Researcher: The target is small ubiquitin-related modifier (SUMO) from flowering plants: MSAAGGEEDKKPAGGEGGGAHINLKVKGQDGNEVFFRIKRSTQLKKLMNAYCDRQSVDMTAIAFLFDGRRLRAEQTPDELEMEDGDEIDAMLHQTGGFLLPPNA

The starting nanobody, numbered sequentially along the chain, is: EVQLLESGGGLVQPGGSLRLSCAASGRTSGIQAMAWFRQAPGKERELVSEIYFSGTTRYADSVKGRFTISRDNSKNTLYLQMNSLKPEDTAVYYCNALSSYDDDLTNYWGQGTLVTVSS

Predicted complex (target, then binder):
Amino acid sequence: MSAAGGEEDKKPAGGEGGGAHINLKVKGQDGNEVFFRIKRSTQLKKLMNAYCDRQSVDMTAIAFLFDGRRLRAEQTPDELEMEDGDEIDAMLHQTGGFLLPPNA
Amino acid sequence: EVQLLESGGGLVQPGGSLRLSCAASGRTSGIQAMAWFRQAPGKERELVSEIYFSGTTRYADSVKGRFTISRDNSKNTLYLQMNSLKPEDTAVYYCNALSSYDDDLTNYWGQGTLVTVSS
Repeated sequence: MSAAGGEEDKKPAGGEGGGAHINLKVKGQDGNEVFFRIKRSTQLKKLMNAYCDRQSVDMTAIAFLFDGRRLRAEQTPDELEMEDGDEIDAMLHQTGGFLLPPNA
Repeated sequence: EVQLLESGGGLVQPGGSLRLSCAASGRTSGIQAMAWFRQAPGKERELVSEIYFSGTTRYADSVKGRFTISRDNSKNTLYLQMNSLKPEDTAVYYCNALSSYDDDLTNYWGQGTLVTVSS
């Protein structure tokens, strides 16, 4: 082997396509917090859907923010370099401050 | 998938006690949290209490000091000890489990057990 192998094979958990789990906290505007443990490779839509189901709200009514930036459903913790214990803010989405839902 | 079956509901006088149980079966190894929610007639479903796999618990302000959530991991059973019951505790109580199995993060809900607090 041309590389100095060895240190990776000493880890108790093998890679599973970014398979390490992290704990994320979702904090609502009411101050309530919900904790989710997900793989770093899991699309955040899974967390968003689970949160909204628990809160009995439509996913389109909630904006999820990480470091002040709005998250997209297809993003993953790995892509955003999230770490264990990171916080996501869940806010009721006001449609650009003009209309709450689309007129459809 | 996870199946949840609640039991222990019933009619009780104000000041009384009840113990709710929720038996979980199926793919329970992915459960990371369990909770009790309740829904009174004409009201939205609300969180009563939750317990995470870590053992961390949380309670709604309206039930703190009166309700105690616990979990028997060996039996995959969630409990809610409800003491000092009040008429406003009347509701259908639902068991909830948050599970991740093969990256599929899902809430599972029981069918509910009715608690009526009335003289």

Modeller: All structures and binding changes here are computed predictions, not measurements.

Researcher: What does Asn107 to Leu do in the binder's CDR3?

Modeller: It ranks far lower. Asn107 hydrogen-bonds to the target helix, at Asp53 and the backbone of Ala50. Leucine rests against both and Arg54, but its side chain cannot form those bonds, which probably explains the loss.

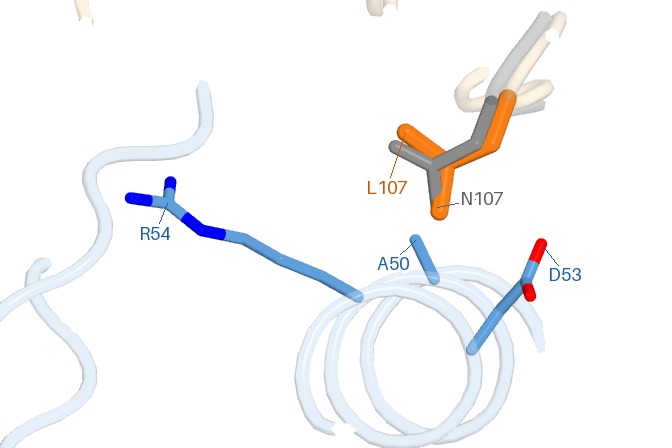
Asn107 to Leu beside Ala50, Asp53 and Arg54, with the old side chain gray, the new orange and target residues blue. Each close-up shows one of several predicted models, with close polar atoms joined by dashes; the text follows the consensus of the predictions, so the two can differ.

Researcher: And Leu98 to Arg with Leu105 to Asn, both in CDR3?

Modeller: The mutant comes out far behind in the prediction, with no reliable placement. Leu98 normally touches the target's Phe36, while Leu105 nestles among Phe36, Lys46, Leu47 and Ala50. Polar replacements plausibly suit this greasy patch poorly.

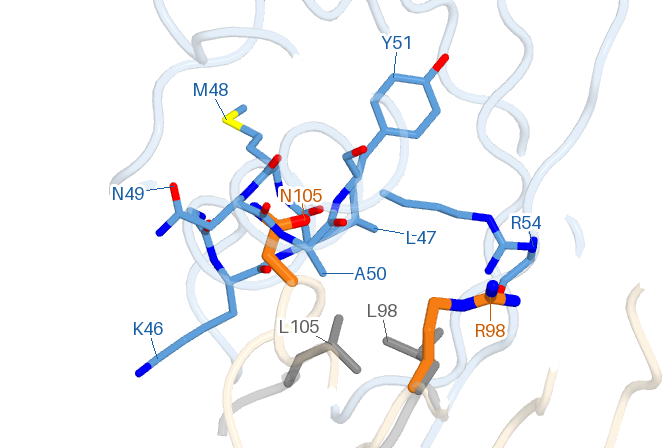
Leu98 to Arg and Leu105 to Asn, overlaid on the earlier pose near target Lys46, Leu47 and Ala50.

Researcher: What about Arg58 to Lys in CDR2?

Modeller: Predicted binding is essentially unchanged. Lysine loses arginine's packing against the target's Glu33 but keeps the hydrogen bond to its backbone, so either seems adequate. The reference remains the starting design.

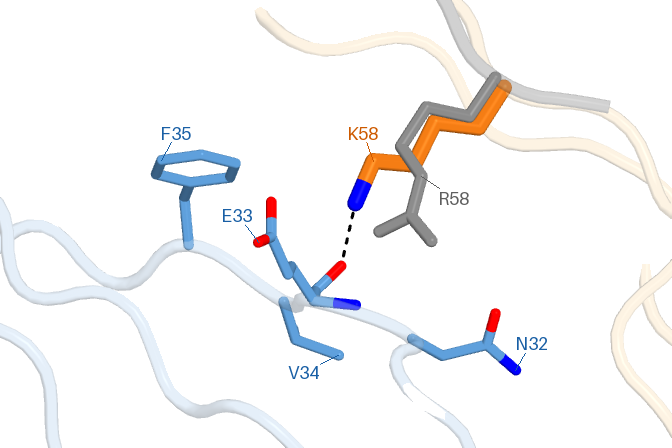
Arg58 to Lys near target Glu33 and Phe35.

Researcher: Suppose Tyr52 to Arg, in CDR2, accompanies Asn107 to Leu?

Modeller: That is a much poorer predicted binder, and its pose is uncertain. Tyr52 ordinarily lies against Phe35 on the target strand and hydrogen-bonds to its backbone. Leu107 is already costly alone, so arginine's share is unclear.

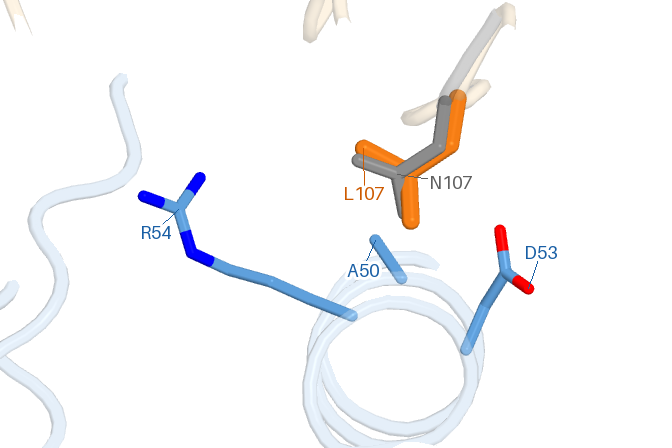
Asn107 to Leu, overlaid on the earlier pose near target Ala50, Asp53 and Arg54.

Researcher: How do Asp104 to Glu and Leu105 to Met fare in CDR3?

Modeller: The modelled interface deteriorates sharply, leaving no dependable pose. Asp104 forms a salt bridge with the target's Lys46 in the reference. Both substitutions preserve chemical character but add length, so fit may matter here, though either could be responsible.

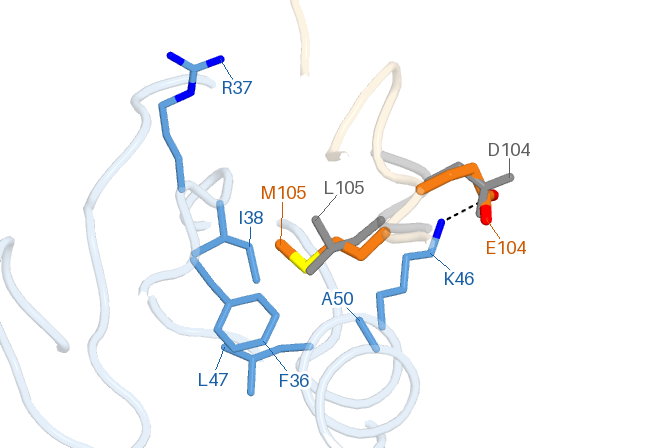
Asp104 to Glu and Leu105 to Met near target Phe36, Lys46 and Leu47.

Researcher: And Asp103 to Thr with Leu105 to Tyr, in that same loop?

Modeller: The pair ranks far lower and cannot be placed with confidence. Threonine lacks the charge for Asp103's salt bridge to the target's Lys39, and tyrosine may overfill the leucine's niche.

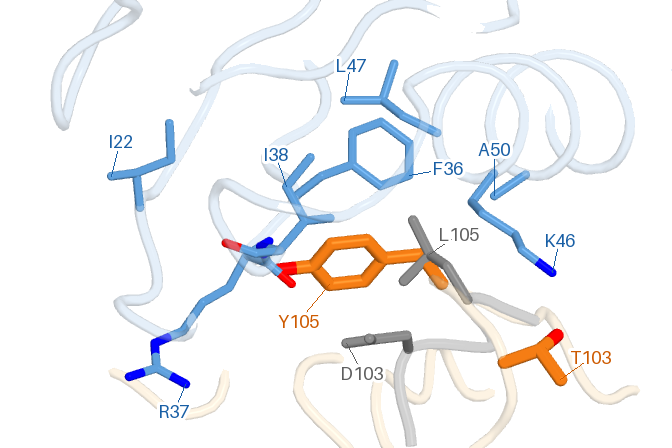
Asp103 to Thr and Leu105 to Tyr, overlaid on the earlier pose near target Phe36, Lys46 and Leu47.

Researcher: What happens with Ser29 to Phe in CDR1?

Modeller: It is predicted to impair binding greatly. Neither residue keeps a consistent contact with the target, so the contacts do not explain this.

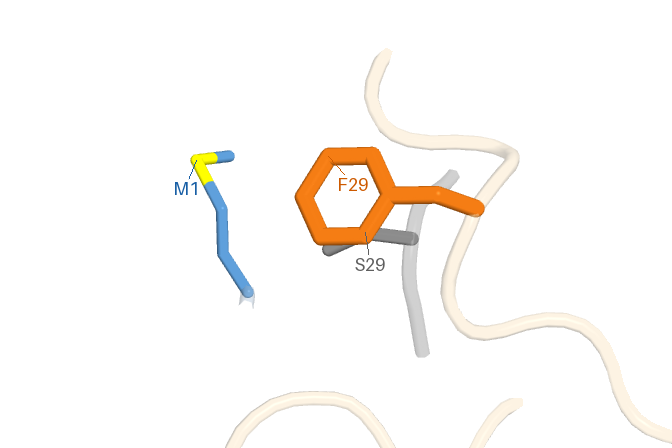
Ser29 to Phe, with target Met1.

Researcher: What about Ser100 to Arg plus Asp104 to Leu in CDR3?

Modeller: This mutant falls far behind in the prediction, without a trustworthy pose. Ser100 only grazes the target's Arg37, and Asp104 pairs with Lys46. Adding positive charge and removing negative charge may be unwelcome beside those basic residues.

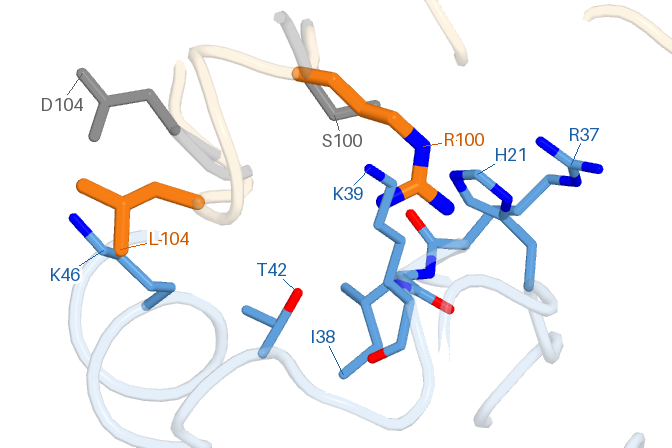
Ser100 to Arg and Asp104 to Leu, overlaid on the earlier pose near target Arg37, Lys39 and Lys46.

Researcher: And Ala33 to Leu in CDR1, together with Arg58 to Lys?

Modeller: The modelled interface improves, and this becomes the reference. Where alanine has no stable contact, Leu33 brushes the target's Val34, Phe35 and Arg54. Lys58 keeps the backbone bond and adds a salt bridge to target Glu33, while binder Asn96 gains a hydrogen bond to Arg54. Since Lys58 alone is neutral, leucine probably makes the difference, perhaps in concert with it.

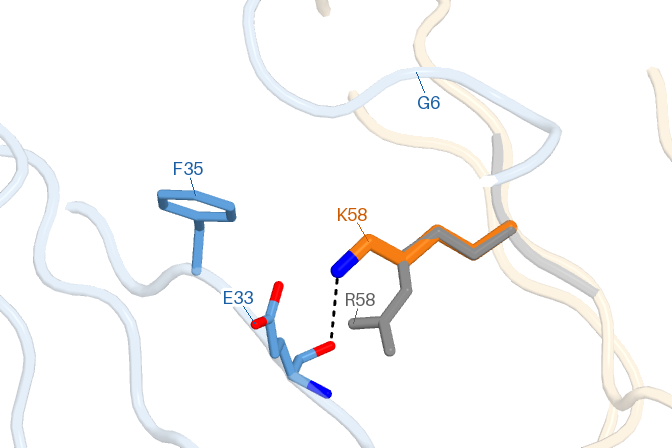
Arg58 to Lys near target Glu33 and Phe35, with the old binder overlaid on the new pose.

Researcher: What does Thr57 to Ile do in CDR2?

Modeller: It ranks about level and is not kept. Neither side chain engages the target consistently, which fits the lack of change.

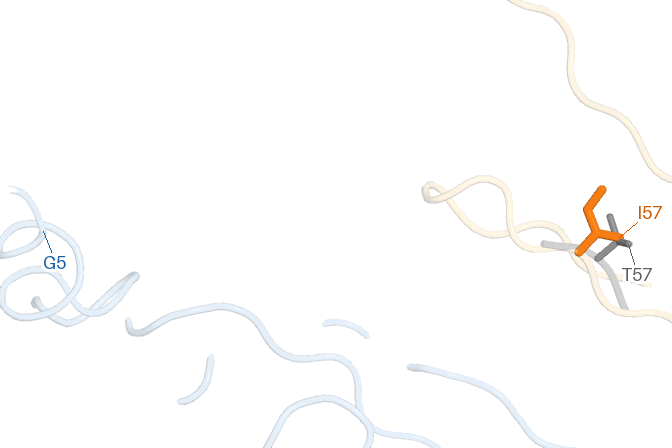
Thr57 to Ile, with target Gly5.

Researcher: And Leu98 to Met?

Modeller: It is a far poorer predicted binder. Methionine still touches the target's Phe36, and binder Leu105 even gains contact with Ile38, so the contacts offer no clear reason. Leucine's branched shape may simply fit better.

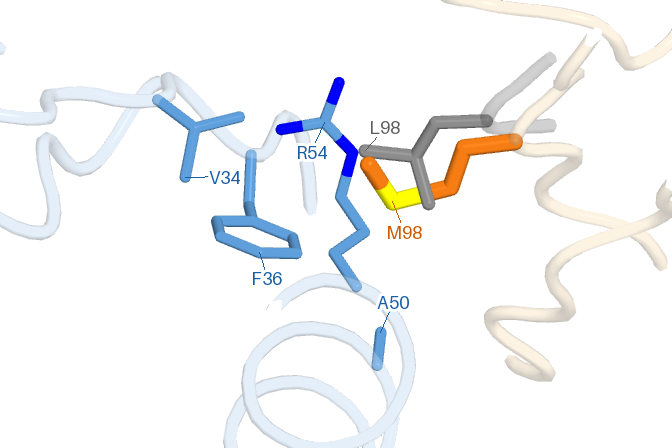
Leu98 to Met near target Val34, Phe36, Ala50 and Arg54.

Researcher: How about Tyr52 to Lys?

Modeller: That ranks far lower, with no settled pose. A flexible, charged chain is presumably a poor substitute for a tyrosine that both leans on the target's Phe35 and bonds to its backbone.

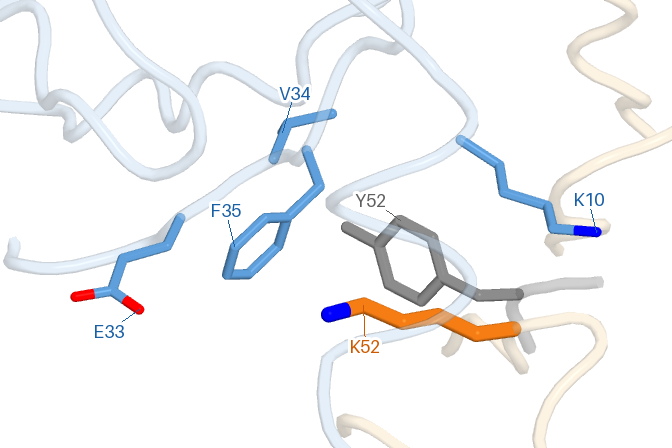
Tyr52 to Lys near target Glu33, Val34 and Phe35.

Researcher: What of the binder's Leu33 to Phe with Thr57 to Asp?

Modeller: The modelled interface deteriorates badly. Phe33 presses on the target's Val34 and Arg54, which leucine only skims, and Leu105 picks up Ile38. Asp57, like threonine, makes no lasting contact. The added packing does not explain the drop, and neither substitution can be singled out.

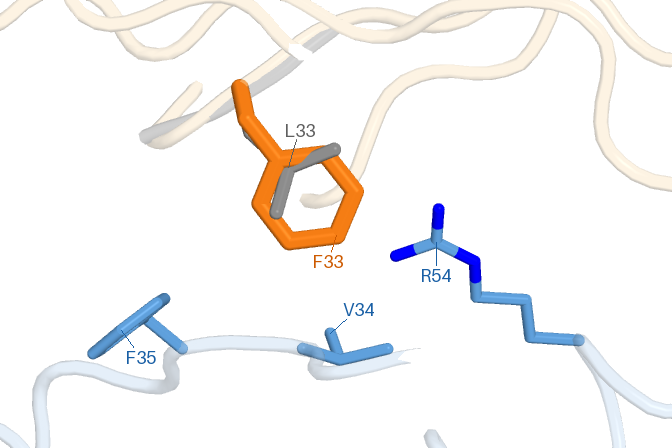
Leu33 to Phe near target Val34, Phe35 and Arg54.

Researcher: And Leu98 to Tyr?

Modeller: It is predicted to impair binding severely, and the pose becomes uncertain. The space leucine occupies beside the target's Phe36 may not accommodate a rigid ring with a polar tip.

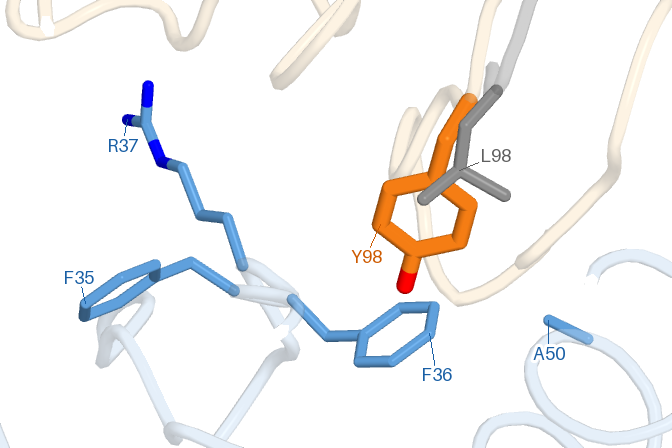
Leu98 to Tyr near target Phe35, Phe36 and Ala50.

Researcher: What if Tyr52 to Lys comes with Ser54 to Arg, also in the binder's CDR2?

Modeller: The mutant comes out far behind in the prediction, with no convincing placement. Ser54 has no regular target contact to lose. Giving up tyrosine's hold on Phe35 could suffice, since Lys52 alone fares similarly.

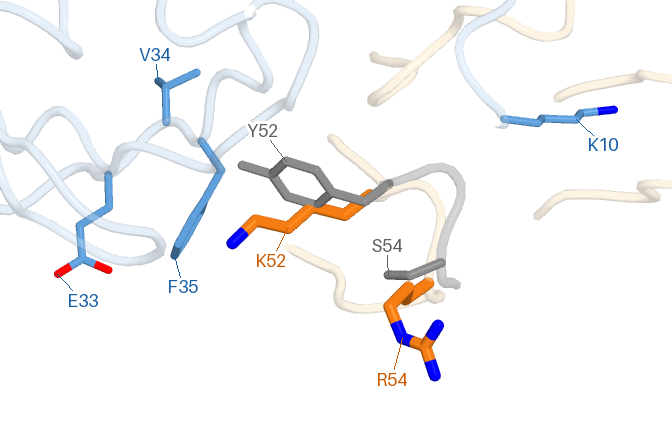
Tyr52 to Lys and Ser54 to Arg near target Glu33, Val34 and Phe35.

Researcher: And Thr57 to Pro with Leu98 to Tyr?

Modeller: It ranks much lower, and its position on the target is unresolved. Thr57 has no steady partner, while Tyr98 alone already unsettles the leucine's site by Phe36, so this says little about proline.

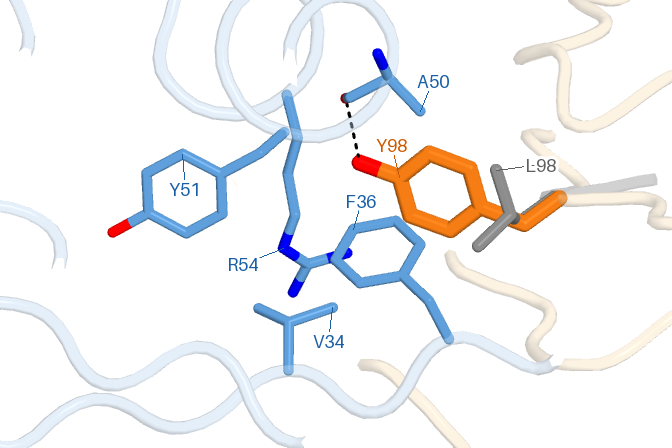
Leu98 to Tyr near target Val34, Phe36, Ala50 and Arg54.

Researcher: How does Tyr52 to Leu with Leu98 to Phe do?

Modeller: It is a much poorer predicted binder, lacking a reliable pose. Both positions stay hydrophobic, but the residues facing the target's Phe35 and Phe36 change shape together. Oiliness alone is apparently insufficient.

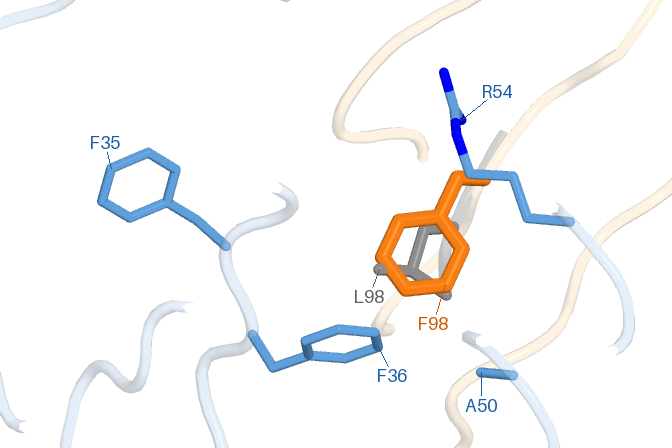
Leu98 to Phe near target Phe35, Phe36, Ala50 and Arg54.

Researcher: What about Glu50 to Thr with Tyr52 to Trp, both in the binder's CDR2?

Modeller: The modelled interface deteriorates greatly, and the binder shifts. Thr50 loses glutamate's salt bridge to target Arg54. Trp52 keeps the backbone bond to Phe35 but leans on Val34 instead. Binder Arg45 loses its bonds to Asp53 and Ser56, and Asp103 its packing against Lys39. New contacts, from binder Leu47 to Arg54, Leu98 to Ala50 and Asp104 to His21, evidently do not compensate.

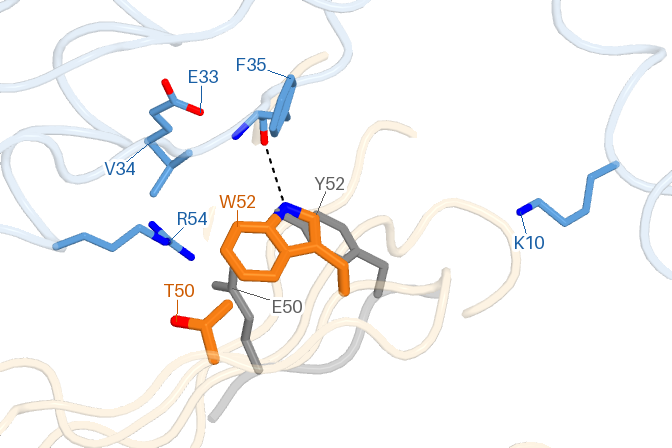
Glu50 to Thr and Tyr52 to Trp near target Val34, Phe35 and Arg54.

Researcher: And Ser100 to Asn?

Modeller: It comes out ahead in the prediction and becomes the reference. Serine has no steady contact by this stage, whereas asparagine hydrogen-bonds to the backbone of target Arg37. Binder Asp103 lets go of Lys39 and Asp104 loses its salt bridge to Lys46, but Asp103's backbone bonds to Lys46 and Asn107 settles against Arg54. The new anchor seems to help reseat the loop.

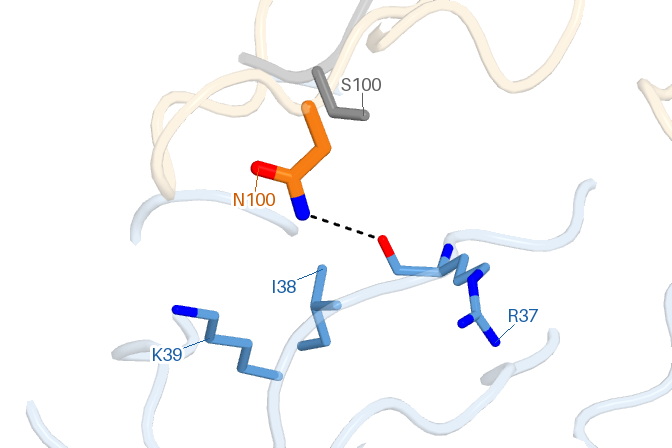
Ser100 to Asn near target Arg37, Ile38 and Lys39.

Researcher: Which design is best overall?

Modeller: That one, carrying Ala33 to Leu, Arg58 to Lys and Ser100 to Asn. It ranks far higher than the start, with a confidently predicted interface: EVQLLESGGGLVQPGGSLRLSCAASGRTSGIQLMAWFRQAPGKERELVSEIYFSGTTKYADSVKGRFTISRDNSKNTLYLQMNSLKPEDTAVYYCNALSNYDDDLTNYWGQGTLVTVSS

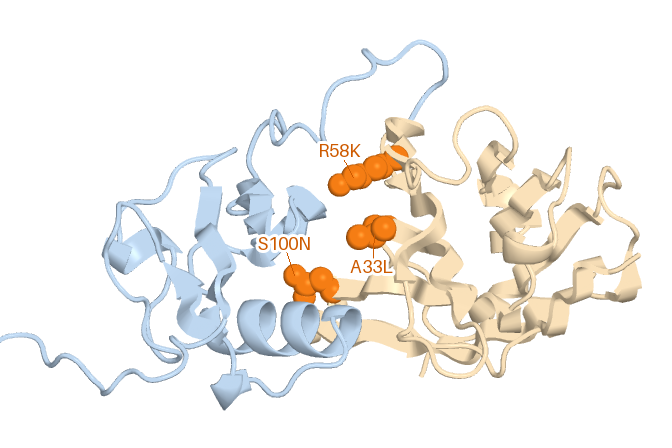
The final complex, with the target pale blue, the binder pale orange and the changed side chains as orange spheres.

Researcher: What does this target want from a binder?

Modeller: The predictions favor gripping a strand and the neighboring helix together. Along the strand, they favor backbone hydrogen bonds: binder Lys58 (or arginine) to Glu33, Tyr52 to Phe35, and Gln32 and Asn100 to Arg37. Hydrophobic contacts appear to need particular shapes, with Tyr52 against Phe35, Leu98 against Phe36, and Leu105 against Lys46, Leu47 and Ala50. Leucine at binder position 33 also seems helpful.

On the helix, they favor polar partners. The target's Asp53 bonds with binder Asn107 and framework Arg45 and Trp109. Its Arg54 pairs with the binder's acidic Glu50, bonds to Asn96 and rests against Phe37. The CDR3 salt bridges to Lys39 and Lys46 look dispensable when other bonds replace them.

The predictions disfavor leucine at binder position 107, lysine at 52, methionine or tyrosine at 98, and phenylalanine at 29. Changing Leu105 also looks risky, though it is only ever replaced alongside another substitution.